The target, a chagasin domain-containing protein (proteinase inhibitor family I42) from Dyadobacter: MKKLLWISLIVLALSTCKCATSKGRHKVVILEKSETTVALRNGSSLIVKLPLQAGTGYDWTLDKGKSQIEEISSSTQKTEKKDLPGGKMIKTFTLRTTKAMGEDVLTFNLSRSFEKGPAAETRILNVIIEP

The starting antibody Fv, heavy and light variable domains: VH: EVQLVESGGGLVQPGGSLRLSCAASGFTLSNDYIHWVRQAPGKGLEWVAGINTYSGDTYYADSVKGRFTISADTSKNTAYLQMNSLRAEDTAVYYCAREIPSPEIYEWYWGQGTLVTVSS VL: DIQMTQSPSSLSASVGDRVTITCRASQFVKYNVVAWYQQKPGKAPKLLIYGVSTLQSGVPSRFSGSGSGTDFTLTISSLQPEDFATYYCQQRSGPSFTFGQGTKVEIK

Here is the predicted structure of the unmutated complex.
Amino acid sequence: MKKLLWISLIVLALSTCKCATSKGRHKVVILEKSETTVALRNGSSLIVKLPLQAGTGYDWTLDKGKSQIEEISSSTQKTEKKDLPGGKMIKTFTLRTTKAMGEDVLTFNLSRSFEKGPAAETRILNVIIEP
Amino acid sequence: EVQLVESGGGLVQPGGSLRLSCAASGFTLSNDYIHWVRQAPGKGLEWVAGINTYSGDTYYADSVKGRFTISADTSKNTAYLQMNSLRAEDTAVYYCAREIPSPEIYEWYWGQGTLVTVSS
Amino acid sequence: DIQMTQSPSSLSASVGDRVTITCRASQFVKYNVVAWYQQKPGKAPKLLIYGVSTLQSGVPSRFSGSGSGTDFTLTISSLQPEDFATYYCQQRSGPSFTFGQGTKVEIK
């Protein structure tokens, strides 16, 4: 009786874990323009990549505004083509949508953290969430 | 051509005051930082003060805080360093420097310097 | 406040020698905002390298920079007569910035 209940619970938990970790749907956007629009199925992860010049003190920050898209993490890496002297880097934001459908706007600002005033550059990502 | 010309240096007694000017030409003070960097005779470079000409925010080294005031007058395209309560250790060549904030490049311009001597 | 400590304070080298100057920050330099300057007597400093390793326009390729975090290096691969000068590292992780104490390069 105990063993059968435990096996059933383990099997159910493994099944639910596999469902919860399903395929890992995601969309990658390289945000190079001042305004870009992307379509995304609900439940997907959104990975946004922005070019960044090393050594200037500038960094990208996300202003999600009223968006229901949440930032999971962000990181900065050297480019895949290996470090050219004075090389470009890539800022990567990993985001998640919980919205079933609709539109969201994400604003990315390029600035130095100690400065007040407008960002040196702003890029807008319009997200269309499809069921 | 971008130029920065410092003026106003000279001999002053301890406890005295002096105002340095940094006249800019070849560009308009609008979205720049202007810095003052000094160098005592035979010594290294020391940052003194900075101003963001867009926001008006000012920044000072601890060694001069409360005694020196940096300002900018965009109508005259000129930055200033008001130096009060001068001490012998303030004796230096004072350089004006322009920083152009850019996410792509790092660009700086320096003036020729003006000598301030604080001595009895 | 991040302090920058250069080594050596001075050096003597011959034309053609490889020269290495190091700079150590007292704390991690966020965003690698580290620059190197050359200064000749009676002249304003001249920017050589910014962002640790980016060569300023018009600066000869014999100059190079490297490092990260707290340790940074300026290298002159083949010293030339015009390279007699004092060299300064500089960091800027905020609105203020600091210089190293300088390294005087003399030819012998």

The site combines strand residues such as Asp59 and Leu110 with loops at Ala54 to Tyr58, Leu84 to Gly87 and Arg112 to Lys116. At the start, the binder's heavy Glu99 forms a salt bridge with target Arg112, heavy Tyr33 hydrogen-bonds to target Glu115, and light Arg92 and Pro95 rest on target Phe114.

Binder residues are marked heavy or light and numbered sequentially along each chain, rather than by an antibody scheme. All structures and outcomes here are computed, not measured.

## Candidate 1

The mutations are heavy p.Pro101Lys and p.Pro103Arg, in CDR-H3. Pro101 grazes target Tyr58, Arg112 and Glu115, while Pro103 packs against target Tyr58, Leu110 and Ala120.

The predicted grip loosens, so the start remains the working design. Heavy Arg103 gains a salt bridge to target Glu121 but gives up Tyr58 and Ala120. Losing the prolines may also leave the loop floppier.

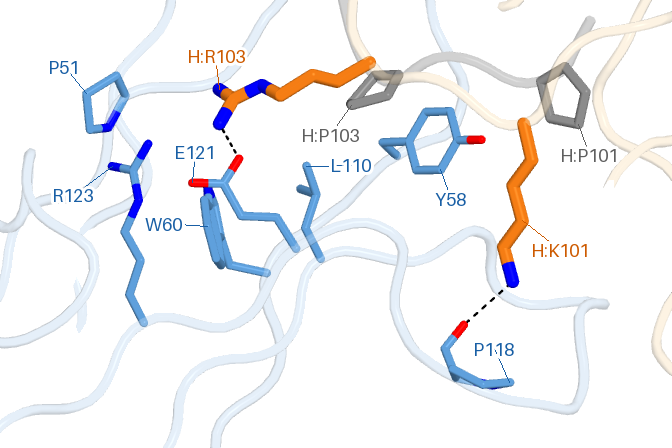
Heavy p.Pro101Lys and p.Pro103Arg near target Tyr58, Leu110 and Glu121, with old side chains gray, new ones orange and target residues blue. Throughout, dashed lines are the polar contacts of just the one model drawn; the discussion ignores those that don't recur across predictions.

## Candidate 2

Light p.Tyr31Arg and p.Val33Ala alter CDR-L1. Tyr31 lies against target Gly57 and Asp59, and Val33 brushes target Gly55 to Gly57.

Modelled affinity falls. Light Arg31 pairs with target Asp59 but also approaches the positive target Lys91, which may offset the gain. The pose shifts, and heavy Glu104 loses its salt bridge to target Lys88.

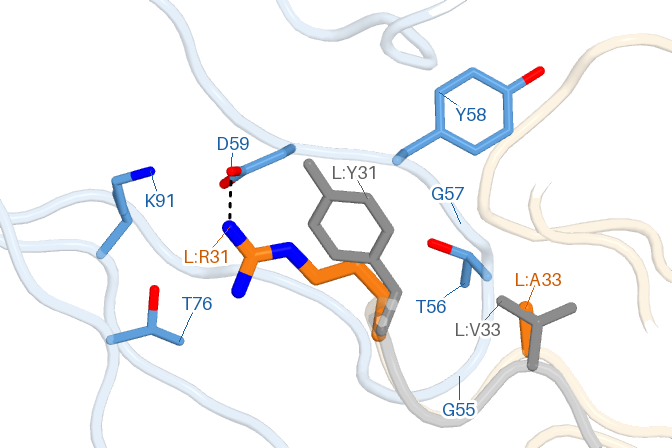
Light p.Tyr31Arg and p.Val33Ala near target Gly57, Asp59 and Lys91.

## Candidate 3

Heavy p.Pro101Glu joins light p.Tyr31Asn and p.Asn32Ile. Pro101 skims target Tyr58, Arg112 and Glu115, Tyr31 covers target Gly57 and Asp59, and Asn32 just reaches target Gly55.

Predicted binding heads steeply downward. No reliable pose emerges, so there are no contacts to show which mutation is responsible.

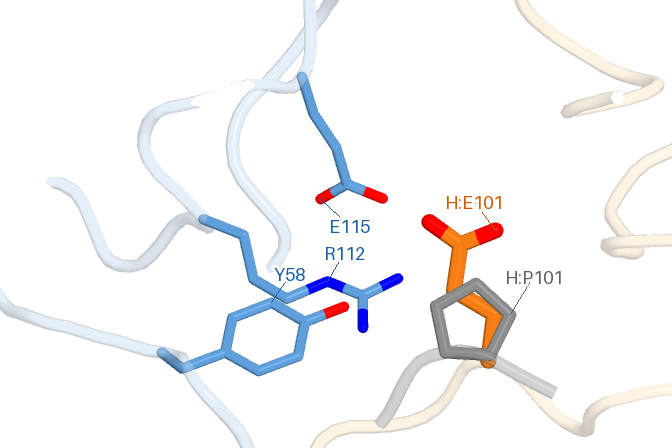
Heavy p.Pro101Glu, laid onto the earlier design's pose, with target Tyr58, Arg112 and Glu115.

## Candidate 4

Light p.Tyr31Asn is now paired with light p.Asn32Gly. Again, Tyr31 starts against target Gly57 and Asp59, and Asn32 at the edge of target Gly55.

The computed outcome is an improvement, and this becomes the working design. Light Gly32 makes a backbone-to-backbone hydrogen bond with target Gly55, Asn31 touches the target only lightly, and heavy Tyr33 gains packing on target Phe114. Glycine's flexibility may let the backbones meet. Since Asn31 is tolerated here, its companions look the likelier trouble in candidate 3.

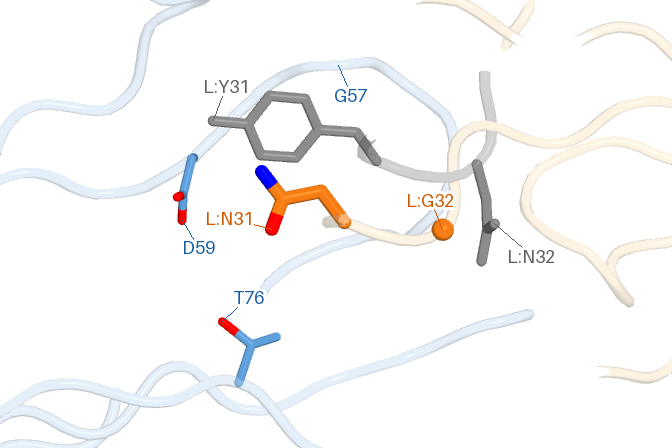
Light p.Tyr31Asn and p.Asn32Gly near target Gly57, Asp59 and Thr76.

## Candidate 5

Heavy p.Pro103Thr and light p.Pro95Trp replace two prolines. The first sits on target Tyr58 and Leu110, the second on target Phe114.

Predicted affinity goes down sharply, with no dependable pose. Each proline offers a compact nonpolar surface and restrains its loop, so either loss could matter.

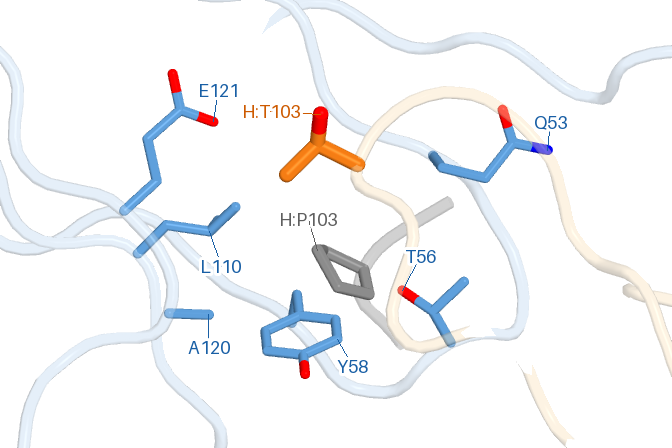
Heavy p.Pro103Thr with target Tyr58, Leu110 and Ala120.

## Candidate 6

The mutations are heavy p.Glu99Trp and light p.Ser53Glu. Glu99 holds the salt bridge to target Arg112, while Ser53 hardly reaches target Lys78.

The result is a large decline in modelled binding, and the complex cannot be placed with confidence. Swapping Arg112's charge partner for a bulky neutral ring is the likelier cause, though it is not tested alone.

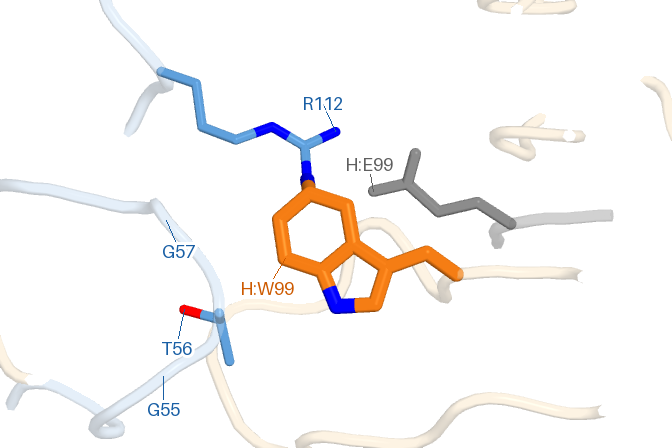
Heavy p.Glu99Trp with target Arg112 and Gly55 to Gly57.

## Candidate 7

Heavy p.Tyr54Asn and p.Tyr106Phe come with light p.Thr54Ile. Heavy Tyr54 has no steady contact, and Tyr106 grazes target Gly55 and Thr56. Light Thr54 packs on target Gly86 and hydrogen-bonds to the Gly87 backbone.

The predicted grip tightens, and all three mutations enter the working design. Light Ile54 trades the hydrogen bond for packing on both glycines, whose lack of side chains may let a nonpolar group lie close. Heavy Asn54 and Phe106 make little or no contact, but the credit cannot be divided.

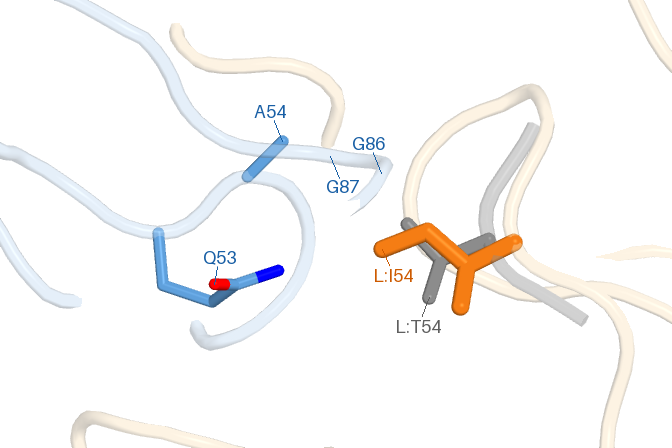
Light p.Thr54Ile beside target Gly86 and Gly87.

## Candidate 8

Heavy p.Ser102Trp accompanies light p.Ile54Ser and p.Pro95Ile. Ser102 brushes target Thr56 and Tyr58, Ile54 covers target Gly86 and Gly87, and Pro95 meets target Phe114.

Computed affinity falls a long way, leaving no convincing pose. Two packing residues change while CDR-H3 gains bulk, and any of these could be costly.

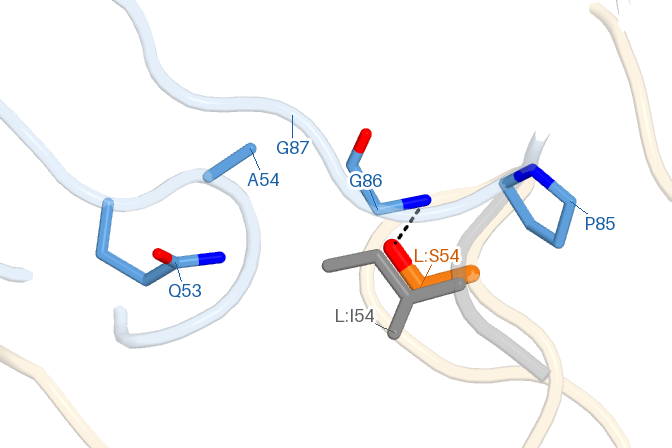
Light p.Ile54Ser with target Pro85, Gly86 and Gly87.

## Candidate 9

Here the mutations are heavy p.Tyr59Arg and light p.Arg92Met. In the working design, Tyr59 packs on target Phe114, and Arg92 sits near the like-charged target Arg112.

Predicted binding moves strongly downward. Heavy Arg59 still packs on Phe114 and adds a hydrogen bond to its backbone, while light Met92 removes the charge pairing and only grazes target Gly55. These contacts look favorable and do not explain the drop.

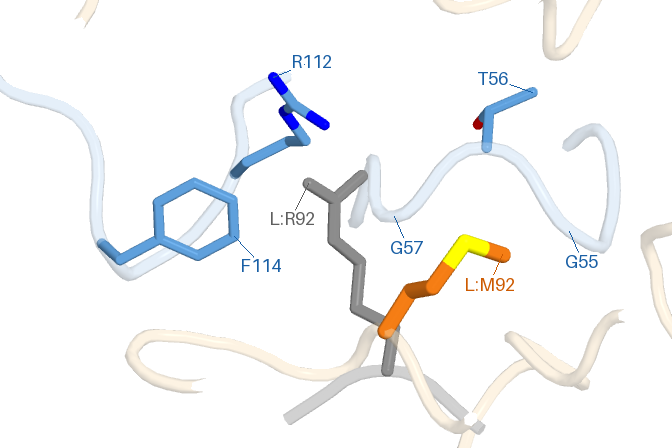
Light p.Arg92Met near target Gly55, Arg112 and Phe114.

## Candidate 10

Heavy p.Tyr59Thr and light p.Pro95His change two residues that both lean on target Phe114.

The modelled outcome is a heavy loss. Light His95 keeps the packing and hydrogen-bonds to the Phe114 backbone, but heavy Thr59 has no steady contact. Light Asn31 also loses a backbone hydrogen bond it had acquired with target Gly55. Phe114 may prefer the original rings around it.

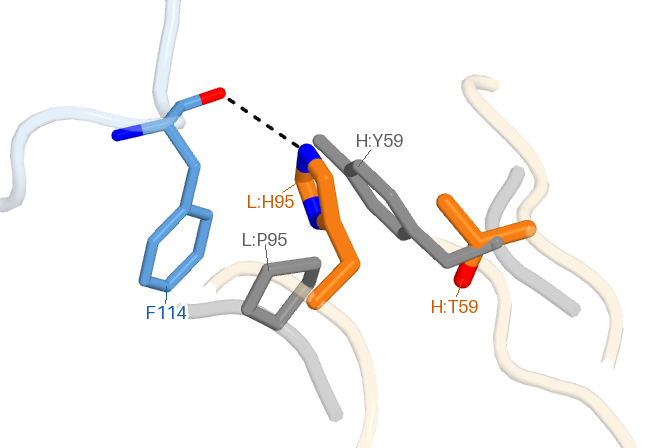
Light p.Pro95His and heavy p.Tyr59Thr around target Phe114.

## Candidate 11

Heavy p.Pro101Lys returns, this time with the framework mutation light p.Tyr50Arg. Pro101 skims target Tyr58 and Arg112, and Tyr50 skims target Ala54 and Gly55.

Predicted affinity goes down. Light Arg50 hydrogen-bonds to the target Ala54 backbone, and CDR-H3 gains some packing. However, light Asn31 and Gly32 both lose their backbone bonds to target Gly55, which probably outweighs those gains.

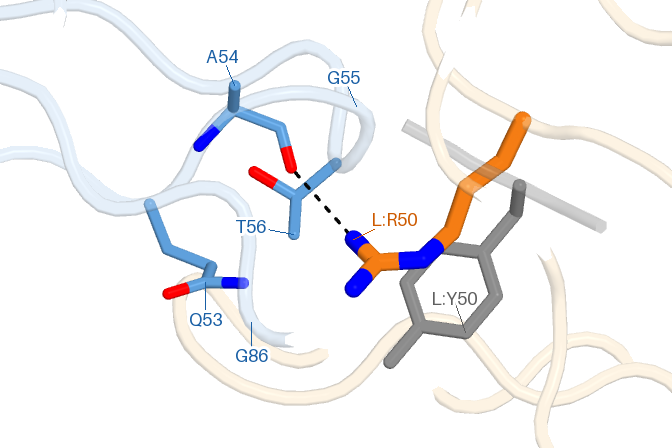
Light p.Tyr50Arg near target Gln53, Ala54 and Gly55.

## Candidate 12

Heavy p.Ser102Trp and p.Phe106Leu are combined with light p.Val52Asp. Ser102 lightly touches target Thr56 and Tyr58, Phe106 just meets target Gly55, and Val52 has no lasting contact.

Computed binding declines steeply. Heavy Trp102 takes over target Tyr58 and Leu110 from heavy Pro103, and heavy Leu106 packs on target Gly55 and Thr56. The pose shifts and light Asn31 loses its Gly55 bond, suggesting that the new packing displaces a better arrangement.

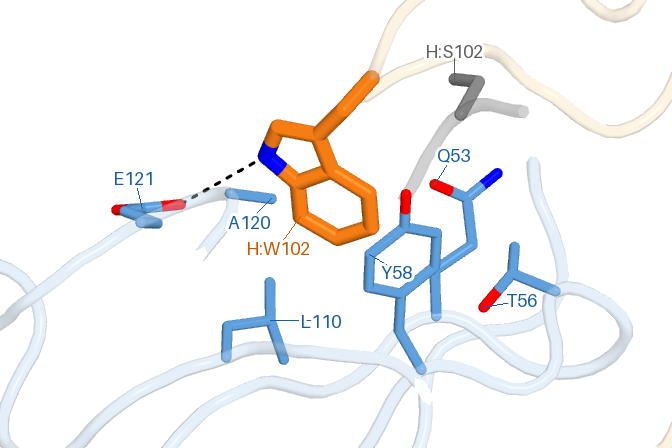
Heavy p.Ser102Trp with target Tyr58, Leu110 and Ala120.

## Candidate 13

Heavy p.Ile105Ser and p.Trp108Phe shrink two CDR-H3 side chains. Ile105 grazes target Thr56, and Trp108 makes no steady contact.

The predicted grip tightens, and both mutations join the working design. Ser105 still only grazes Thr56 and Phe108 stays off the target, so direct contacts offer no explanation. An effect on loop shape is possible.

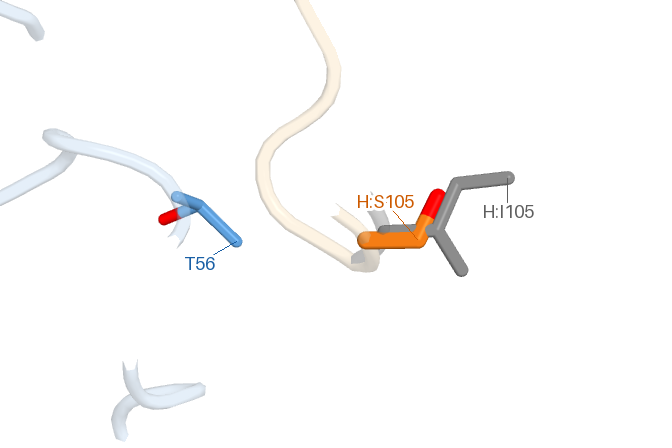
Heavy p.Ile105Ser beside target Thr56.

## Candidate 14

Heavy p.Ser105Phe comes with light p.Gly51Asn and p.Ile54Arg. Ser105 brushes target Thr56, Gly51 brushes target Ala54 and Gly55, and Ile54 lies on target Gly86 and Gly87.

Modelled affinity falls sharply. Heavy Phe105 gains nothing, light Arg54 keeps only Gly86, and light Asn51 presses on Gly55. Light Asn31 loses the hydrogen bond it has been making to target Asp59. The extra bulk may crowd the Gly55 loop.

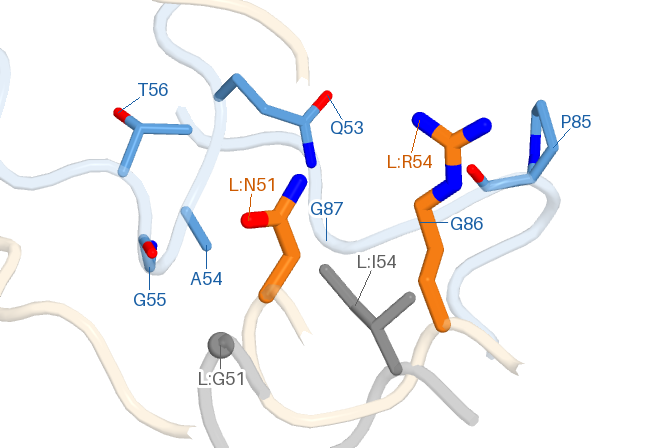
Light p.Ile54Arg and p.Gly51Asn near target Gly55, Gly86 and Gly87.

## Candidate 15

Heavy p.Ser102Leu and p.Glu104Leu flank heavy Pro103. Ser102 skims target Thr56 and Tyr58, while Glu104 now only skims target Gln53 and Thr56.

Predicted binding turns far downward, and no trustworthy pose is found. These polar residues may support the loop's shape or face water, roles that leucine would fill poorly.

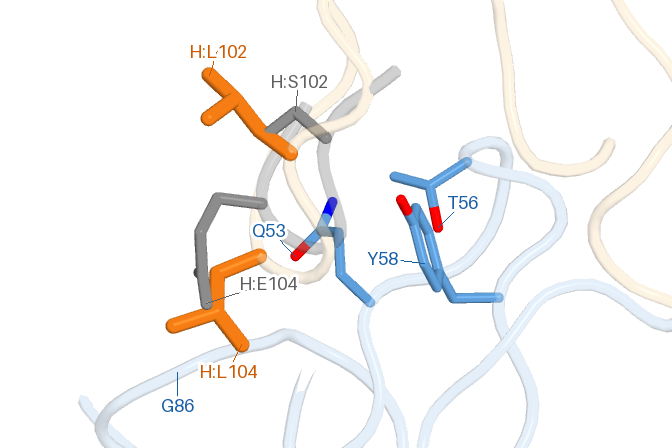
Heavy p.Ser102Leu and p.Glu104Leu with target Gln53, Thr56 and Tyr58.

## Candidate 16

Heavy p.Ser102Thr is paired with light p.Asn31Tyr, which restores the starting residue. Ser102 grazes target Thr56 and Tyr58. Asn31 by now packs on target Leu52 and hydrogen-bonds to target Asp59, Thr76 and the Gly55 backbone.

The computed outcome is a loss. Heavy Thr102 keeps the same faint contacts, but light Tyr31 only brushes target Met89. Tyrosine is probably too large to take asparagine's place in that polar network.

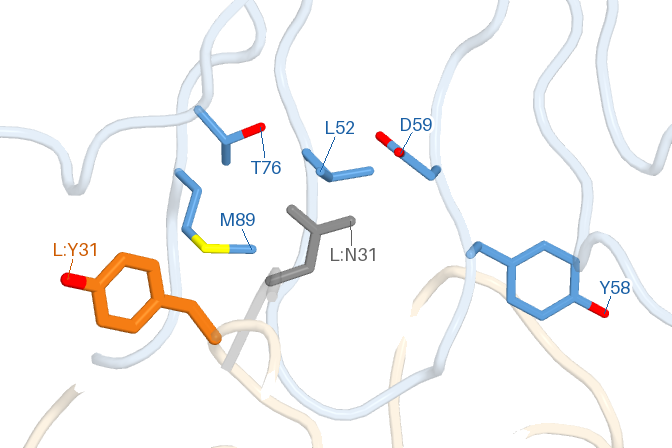
Light p.Asn31Tyr near target Leu52, Asp59, Thr76 and Met89.

## Candidate 17

The mutations are heavy p.Asp57Ala and p.Pro103Trp. Asp57 hardly touches target Lys116, and Pro103 rests on target Tyr58 and Leu110.

Predicted affinity goes down a long way. Heavy Ala57 stays marginal, while heavy Trp103 lands on target Pro51 and Arg123 in a shifted pose. Heavy Tyr33 loses its Phe114 packing and Glu115 hydrogen bond, and light Asn31 its Gly55 bond. Like the arginine and threonine tried earlier, tryptophan seems unable to reproduce proline's fit.

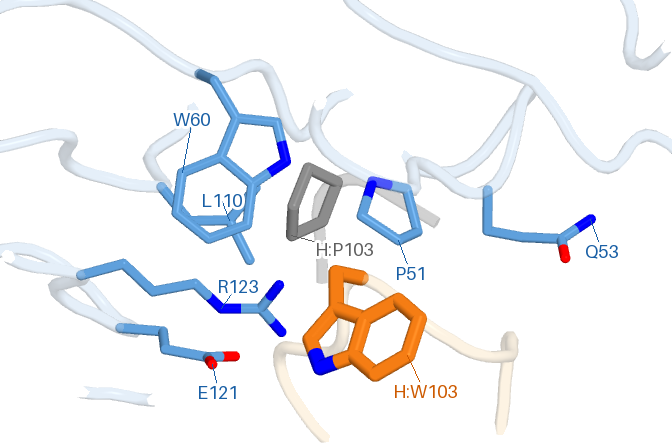
Heavy p.Pro103Trp near target Pro51, Leu110 and Arg123, with the old binder laid onto the new pose.

## What this target wants

The best design overall is candidate 13: VH: EVQLVESGGGLVQPGGSLRLSCAASGFTLSNDYIHWVRQAPGKGLEWVAGINTNSGDTYYADSVKGRFTISADTSKNTAYLQMNSLRAEDTAVYYCAREIPSPESFEFYWGQGTLVTVSS VL: DIQMTQSPSSLSASVGDRVTITCRASQFVKNGVVAWYQQKPGKAPKLLIYGVSILQSGVPSRFSGSGSGTDFTLTISSLQPEDFATYYCQQRSGPSFTFGQGTKVEIK

It carries light p.Tyr31Asn, p.Asn32Gly and p.Thr54Ile, with heavy p.Tyr54Asn, p.Ile105Ser, p.Tyr106Phe and p.Trp108Phe. Its predicted binding is far better than the start's, though confidence in the modelled interface is only moderate.

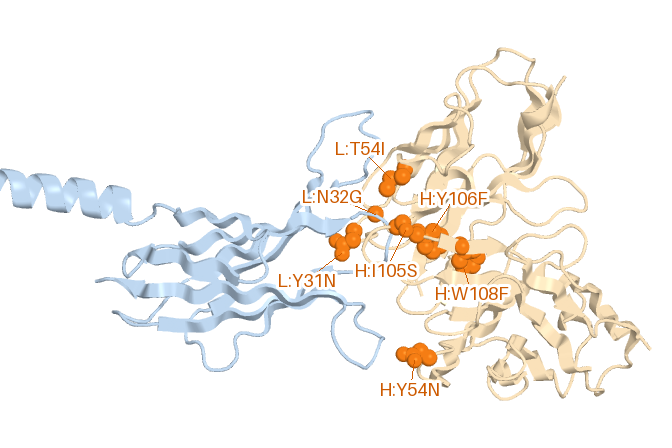
The whole final complex, with the target pale blue, the binder pale orange and side chains that differ from the start as orange spheres.

Mutations always came in groups, so single-position preferences are inferences. The predictions favor a small polar residue at light 31 and glycine at light 32, bonding to the target Gly55 backbone. Asn31 also reaches target Asp59 and Thr76, and light Lys30 pairs with Asp59. Nonpolar isoleucine at light 54 appears to suit target Gly86 and Gly87.

They also favor keeping heavy Glu99 opposite target Arg112, with heavy Pro101 packed alongside, and heavy Pro103 on target Tyr58 and Leu110. Target Phe114 is best served by the rings of heavy Tyr33, heavy Tyr59 and light Pro95, with Tyr33 also bonding to target Glu115.

The predictions disfavor replacing those prolines, enlarging heavy Ser102, or adding bulk that disturbs the Gly55 loop. A new salt bridge or hydrogen bond is no guarantee of a gain, especially when it costs the contacts already in place.